Design review: a minibinder for an actinomycete glyoxalase

The site on this actinomycete glyoxalase is the exposed edge of a β-sheet, where backbone groups free to hydrogen-bond lie among charged, aromatic and aliphatic side chains. A binder has to displace water from this mixed surface without leaving polar groups buried and unpaired. All structures and outcomes here are computed predictions, plausible but untested by experiment.

Target sequence: MDPNKQYPPASVVPGLQSRKAAQLIEYLTGTVGFTEHARFEEHGVVLHAELLWPEGGMVMVSSHAEGTLWAREPGSAQLNVYTHDPDALYARLKAADASIIRDLQDTDYGDRGFAINDPDGNLWAFGMYRGQPLPGANGTEVQDINFEGHA

Starting binder, 91 residues: SSLNPGASVTEEMPAMSVKEDRTFILSETKDGKKITYEAKLKLLSEGDDGTVLITLTVISNESGKELTEEELDEALERFYSFLQFEARQQQ

A model of the two together, with the target as the first chain:
């Protein structure tokens, strides 16, 4: 490893398999706002891609291949993504005619967000909730989170 | 940093992960522009220990631009990293 390089921030990285990986990647980058960090292809088939969220985190995308230990059925994931501006993101996705399955709203627990399906049918929830703050007792960084209660 | 000016490395890989010569495309977006690289993997020989010897060579990108030595070395490292990642998934 090169010590001067910044690695993607998350140690837990979701992997999505797709039968139309190039289309999924174009949707996530061109419409939703992910950045394509890397894409490896062979004969027009996406072998592996890494998509960064501008506000932190990464997802991996690969072409689905049957008959392997690693095969997983596309379309069954549910992902939560932080955005500081769910209103702007919602407006952009609504103008792009995204498959919105939960309209932009405030929740009883202090979150504000919405949800969409992607072309494979995965659910993406975008909102301001980032989880409970980390304890500060051991010098661990504590994030400010505006979250109240549970549904 | 790379000490070699070229865009090639010779490495051992698990035999299960490399069965034939391959050609890969790596794409990335920098400053809103798509940059592509092409790499060729050539199978040189098979070892007695369940490994194979391969050469991985990075070729100039599709735009025809001449890459700097640093850019070629970085691309080579990324292709090799990917090959190691892929090999783990084949076990």
């Amino acid at each position: 490893m090169d010590p001067n390089k910044q690695y993607p921030p998350a140690s837990v990285v979701p992997g999505l398999q797709s039968r139309k990986a190039a289309q999924l990647i174009e949707y996530l980058t061109g419409t939703v706002g992910f950045t394509e960090h890397a894409r490896f292809e062979e004969h027009g088939v996406v072998l592996h891609a890494e998509l960064l969220w501008p506000e932190g985190g990464m997802v991996m995308v690969s072409s689905h291949a049957e008959g392997t230990l690693w095969a997983r059925e596309p379309g069954s994931a549910q992902l939560n993504v932080y955005t500081h501006d769910p209103d702007a993101l919602y407006a952009r996705l609504k103008a792009a005619d995204a498959s919105i399955i939960r309209d932009l709203q405030d929740t009883d627990y202090g979150d504000r967000g919405f949800a969409i399906n992607d072309p494979d049918g995965n659910l993406w929830a975008f909102g301001m909730y980032r989880g409970q703050p980390l304890p500060g007792a051991n010098g661990t960084e504590v994030q400010d989170i505006n979250f109240e209660g549970h549904a | 940093s790379s000490l070699n000016p070229g865009a090639s490395v010779t490495e051992e890989m698990p035999a299960m992960s490399v069965k034939e010569d391959r050609t890969f495309i790596l794409s990335e977006t920098k400053d809103g522009k798509k940059i592509t690289y092409e790499a060729k993997l050539k199978l040189l020989s098979e070892g007695d220990d369940g490994t194979v010897l391969i050469t991985l060579t990075v070729i100039s990108n599709e735009s025809g631009k001449e890459l700097t030595e640093e850019e070629l070395d970085e691309a080579l490292e990324r292709f090799y990293s990917f090959l190691q990642f892929e090999a783990r998934q084949q076990q």

At the start, the binder's second strand pairs with the target's edge through the backbones of I25, S27 and T29, and its first helix lies against neighbouring target side chains. Each design modifies the incumbent, the best design so far, and its substitutions carry forward only if it takes over.

The first design makes M16G, in a binder loop where methionine has no steady contact with the target. In the model, it seems binding-neutral. Glycine makes no lasting contact either, which probably explains the indifference, and the start remains the incumbent.

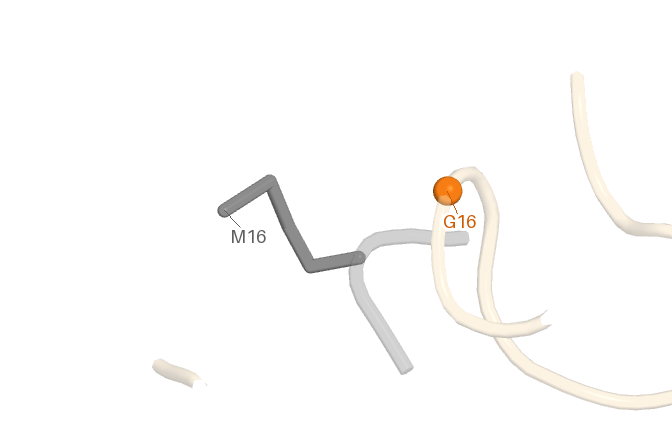
M16G, with no target residue near enough to draw; close-ups show old side chains in gray, new ones in orange and target residues in blue. Dashes in these pictures mark polar contacts in a single prediction; only those that persist from model to model count as bonds in the text.

R22Y+F79I+F82Y replaces a strand arginine salt-bridged to target E42 and two helix phenylalanines resting on target F40, with F82 also reaching target L47 and H48. Once these are made, the binder is predicted to grip far more loosely than the incumbent. No reliable bound arrangement emerges, so the loss cannot be assigned to one substitution.

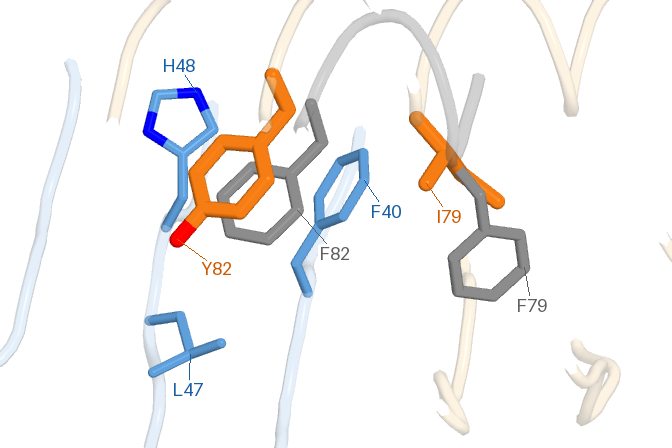
F82Y and F79I beside target F40, L47 and H48.

R22N+L26W+F85H changes the same arginine, a strand leucine lying against target A38 and F40, and a helix phenylalanine on target H48. The set renders the modelled binder stickier and becomes the incumbent. N22 rests against target E42 and hydrogen-bonds to it and H43, W26 covers target F40, and H85 has no steady partner. Elsewhere, binder F24 reaches target E42, T29 gains a backbone bond to target H37, and K34 no longer sits near the like-charged target R39. Better strand pairing and a broader cover for F40 may contribute, though the effects are not separated.

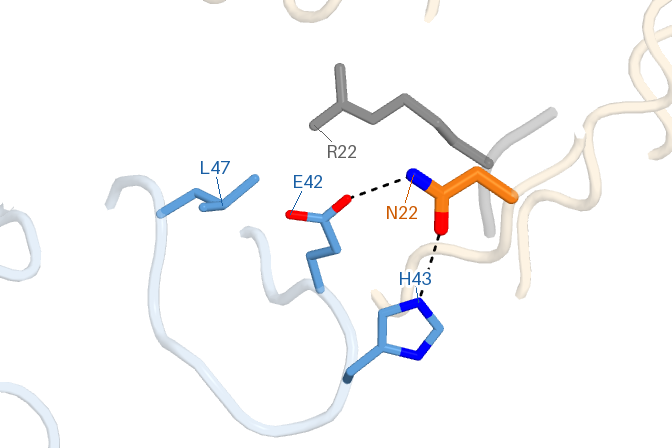
R22N beside target E42, H43 and L47.

W26F puts a smaller aromatic in place of the tryptophan on target F40. Predicted binding seems about the same, and W26 stays. Phenylalanine meets the same partner, suggesting that a single ring suffices here.

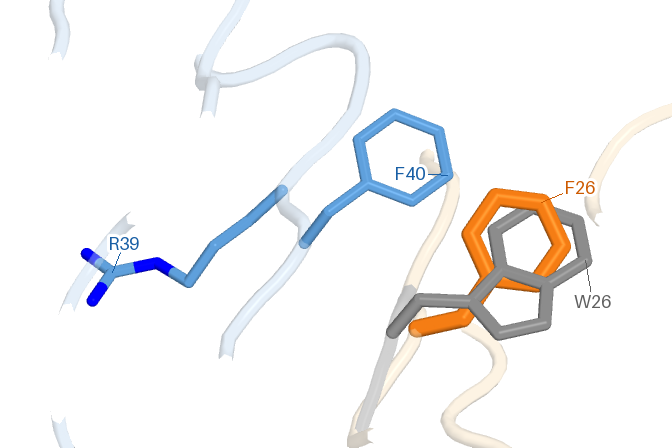
W26F beside target R39 and F40.

F24V+I25L+R88A alters a strand ring touching target E42 and L47, its neighbour backbone-bonded to target E41, and a helix arginine grazing target W70. The expected grip is far looser than the incumbent's. L25 keeps the backbone bond and A88 stays marginal, but V24 only brushes target E41, and binder N22 loses its bond to target H43. Valine may be too short to reach L47, although it is not tested alone.

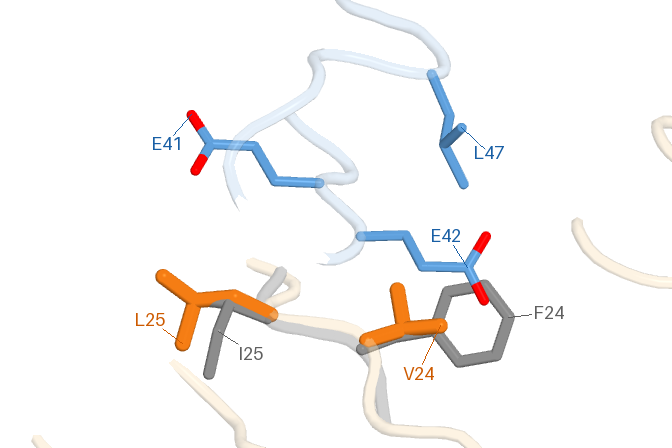
I25L and F24V beside target E41, E42 and L47.

E28Y replaces a glutamate on the pairing strand that only skims target H37 and A38. It leaves the binder less sticky in the model. Tyrosine engages those residues no better. New contacts appear elsewhere, including a backbone bond from binder T23 to target H43, but F24 and F82 both leave target L47, and T29 loses a bond to the backbone of target E36. The interface appears to shift at a net cost.

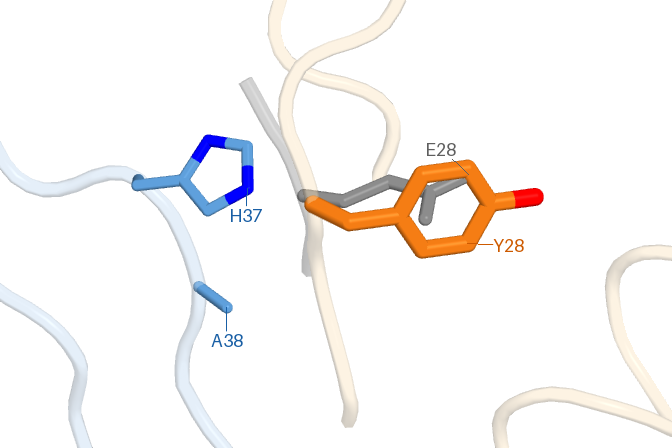
E28Y beside target H37 and A38.

F79I, now on its own, exchanges a helix ring resting on target F40 for a branched aliphatic side chain. It seems to hurt predicted binding badly, and the model cannot place the binder with confidence. Isoleucine branches next to the backbone and may suit the helix, or reach F40, poorly. This substitution could be enough to account for the earlier result with R22Y+F79I+F82Y.

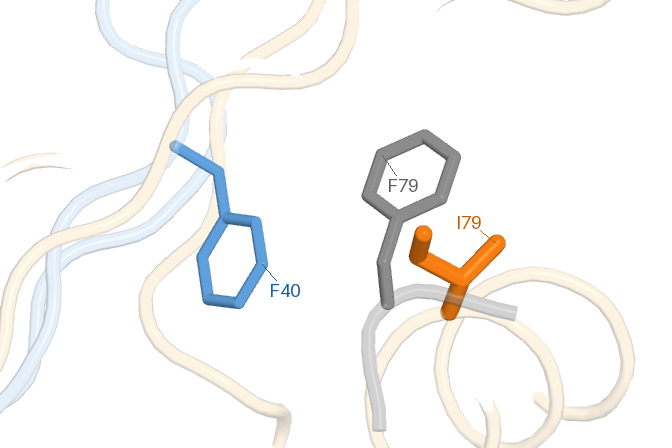
F79I laid onto the earlier design's pose, beside target F40.

F24I brings the same exchange to the strand, where the ring touches target E42 and L47. Once it is made, the binder is predicted to grip more tightly, and this design becomes the incumbent. I24 nestles against target F40 and L47, although binder N22 gives up its bond to target H43. Isoleucine favors β-strands, and its shape probably fits these two nonpolar partners well.

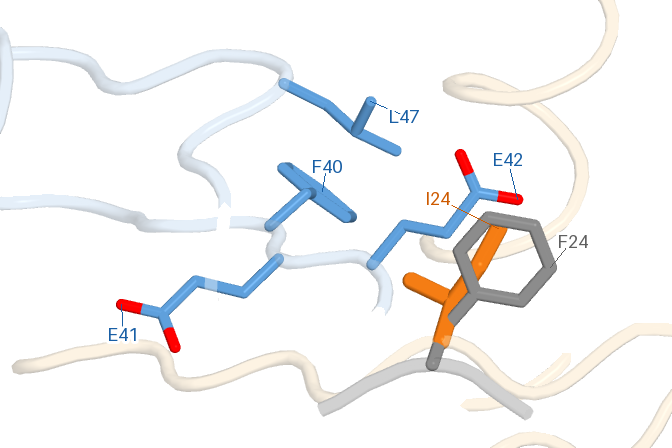
F24I beside target F40, E41, E42 and L47.

K34Y replaces a lysine on the binder's third strand that, in this incumbent, forms a salt bridge with target E36. It renders the modelled binder far less sticky, with no dependable bound structure. The lost charge pair is one possible cause, and a poor fit for the bulky ring is another.

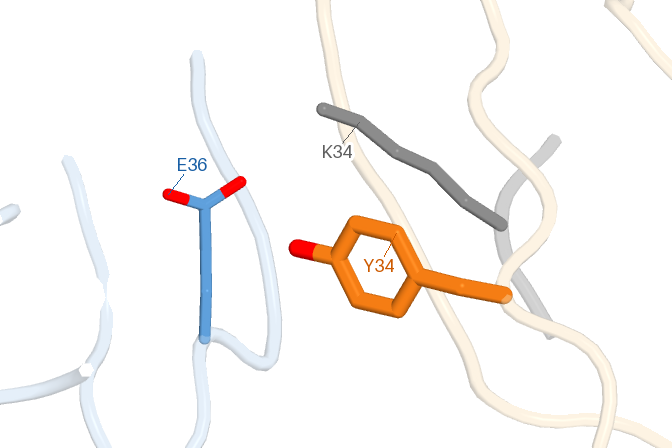
K34Y laid onto the earlier design's pose, beside target E36.

K34R+R88Y+Q89A changes that lysine and two helix residues near target W70: R88 grazes it, while Q89 lies against it and shares a hydrogen bond involving the backbone. Computed binding suffers heavily. The binder's placement is uncertain, so contacts offer no explanation. Since arginine keeps the charge, a positive residue at position 34 is evidently not enough to protect this combination.

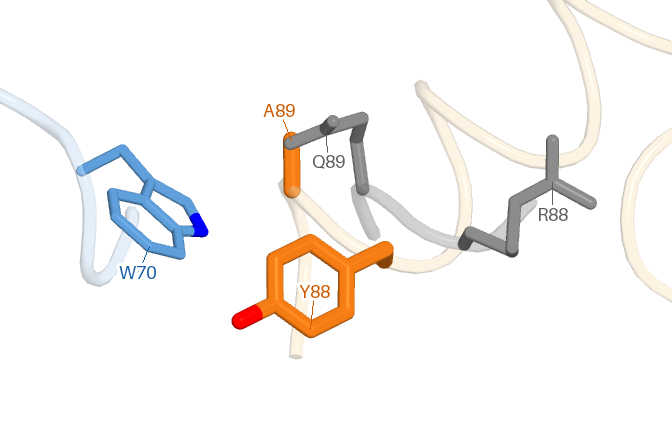
Q89A and R88Y beside target W70.

I24M swaps the isoleucine on target F40 and L47 for a longer, unbranched chain. The predicted grip is looser than the incumbent's. Methionine only brushes target E41 and L47, and binder N22 regains its bond to target H43 without making up the difference. A flexible chain probably fills this spot less snugly than isoleucine.

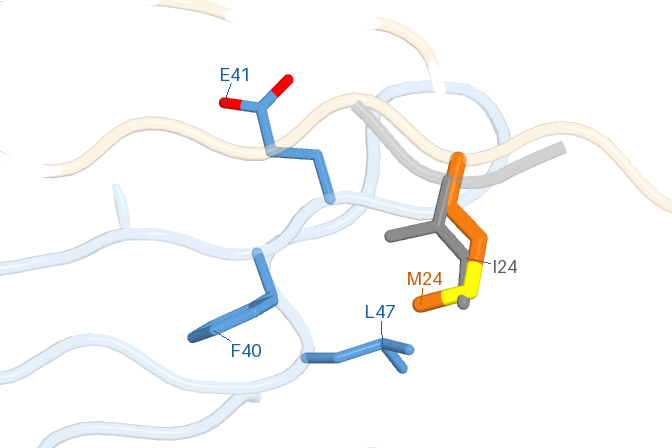
I24M beside target F40, E41 and L47.

S27I+F82V+Q89F alters a strand serine backbone-bonded to target R39, the helix ring spanning target F40, L47 and H48, and the glutamine on target W70. Together they make the binder far less sticky in the model. I27 keeps the backbone bond and also leans on R39, V82 misses L47, and F89 touches W70 without the hydrogen bond. Binder I24 also leaves L47, while binder E86 settles against L47 and H48. Trading nonpolar cover of L47 for a glutamate is a plausible cost, though no single substitution can be blamed.

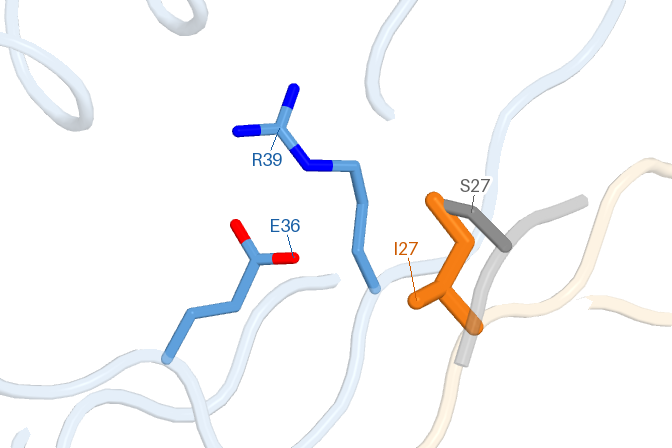
S27I beside target E36 and R39.

W26L+V52K+Q84A changes the tryptophan on target F40 and two residues without steady target contacts, in the fourth strand and the helix. The set seems to hurt predicted binding severely, and no trustworthy complex emerges. Leucine at position 26 is compatible with a bound structure in the starting design, so the other substitutions may matter, perhaps by disturbing the binder's fold.

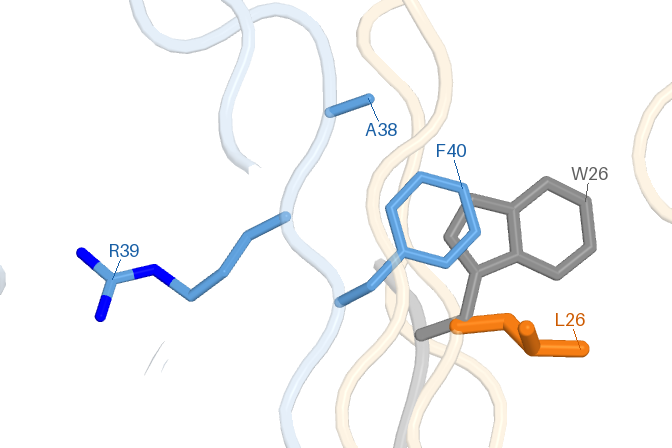
W26L laid onto the earlier design's pose, beside target A38, R39 and F40.

N22K+F79L+F82W replaces the asparagine hydrogen-bonded to target E42 and both helix rings on target F40. The binder is expected to grip about as tightly as the incumbent, which stays. K22 forms a salt bridge with E42, and L79 and W82 keep their predecessors' partners, but binder I24 loses target L47. Gains and losses may cancel. Leucine's acceptability in this company suggests that shape matters more than aromaticity at position 79.

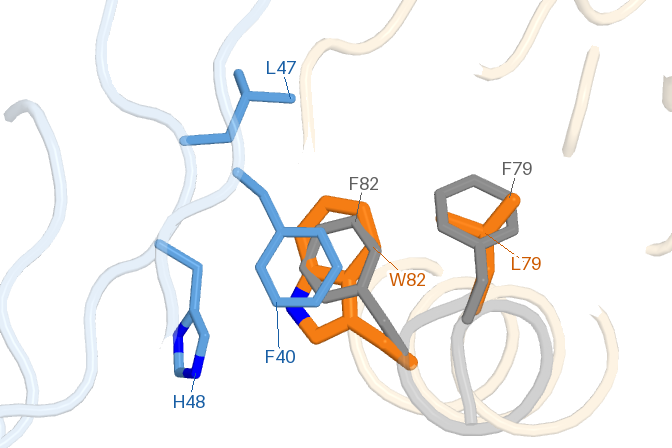
F82W and F79L beside target F40, L47 and H48.

N22R returns the asparagine bonded to target E42 to the starting arginine. It renders the modelled binder stickier and is carried forward. R22 forms a salt bridge with E42, and binder H85 now rests on target H48. A long, positive side chain likely suits the glutamate better than a neutral amide, implying that R22N+L26W+F85H owes its gain to one or both of its other substitutions.

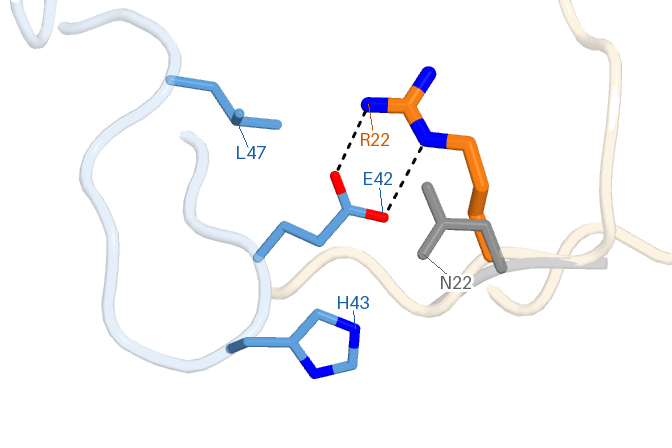
N22R beside target E42, H43 and L47.

This design is the best overall. It differs from the start by F24I+L26W+F85H and is predicted to bind far better, with a confidently modelled interface.

Final sequence: SSLNPGASVTEEMPAMSVKEDRTIIWSETKDGKKITYEAKLKLLSEGDDGTVLITLTVISNESGKELTEEELDEALERFYSFLQHEARQQQ

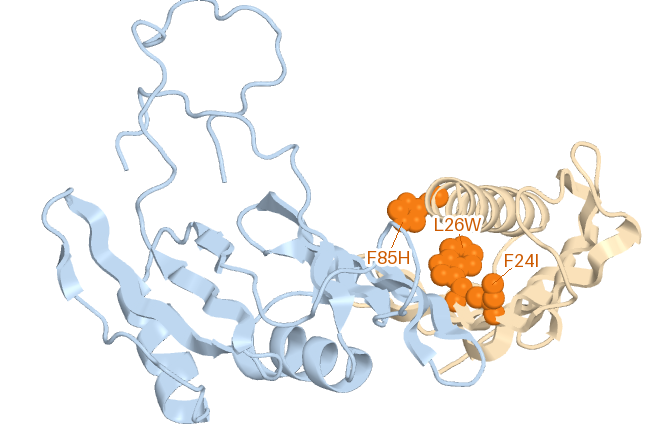
The whole final complex, with the target pale blue, the binder pale orange and side chains that differ from the start as orange spheres.

The predictions favor a binder strand whose backbone, at positions 25, 27 and 29, pairs with target E41, R39 and H37, together with close nonpolar cover for target F40 and L47. Isoleucine is the best residue tried at binder position 24, tryptophan or phenylalanine serves at 26, and phenylalanines suit 79 and 82, where leucine and tryptophan are tolerated in one combination. At the margins, the model favors arginine at 22 for target E42, and the best design keeps H85 on target H48 and Q89 on target W70, though neither is tested alone. Binder K34 is worth retaining, even though its salt bridge is not a steady feature of the final interface. The predictions argue against isoleucine at 79, methionine at 24 and tyrosine at 28 or 34, and, less directly, against shrinking 24 or 82 to valine.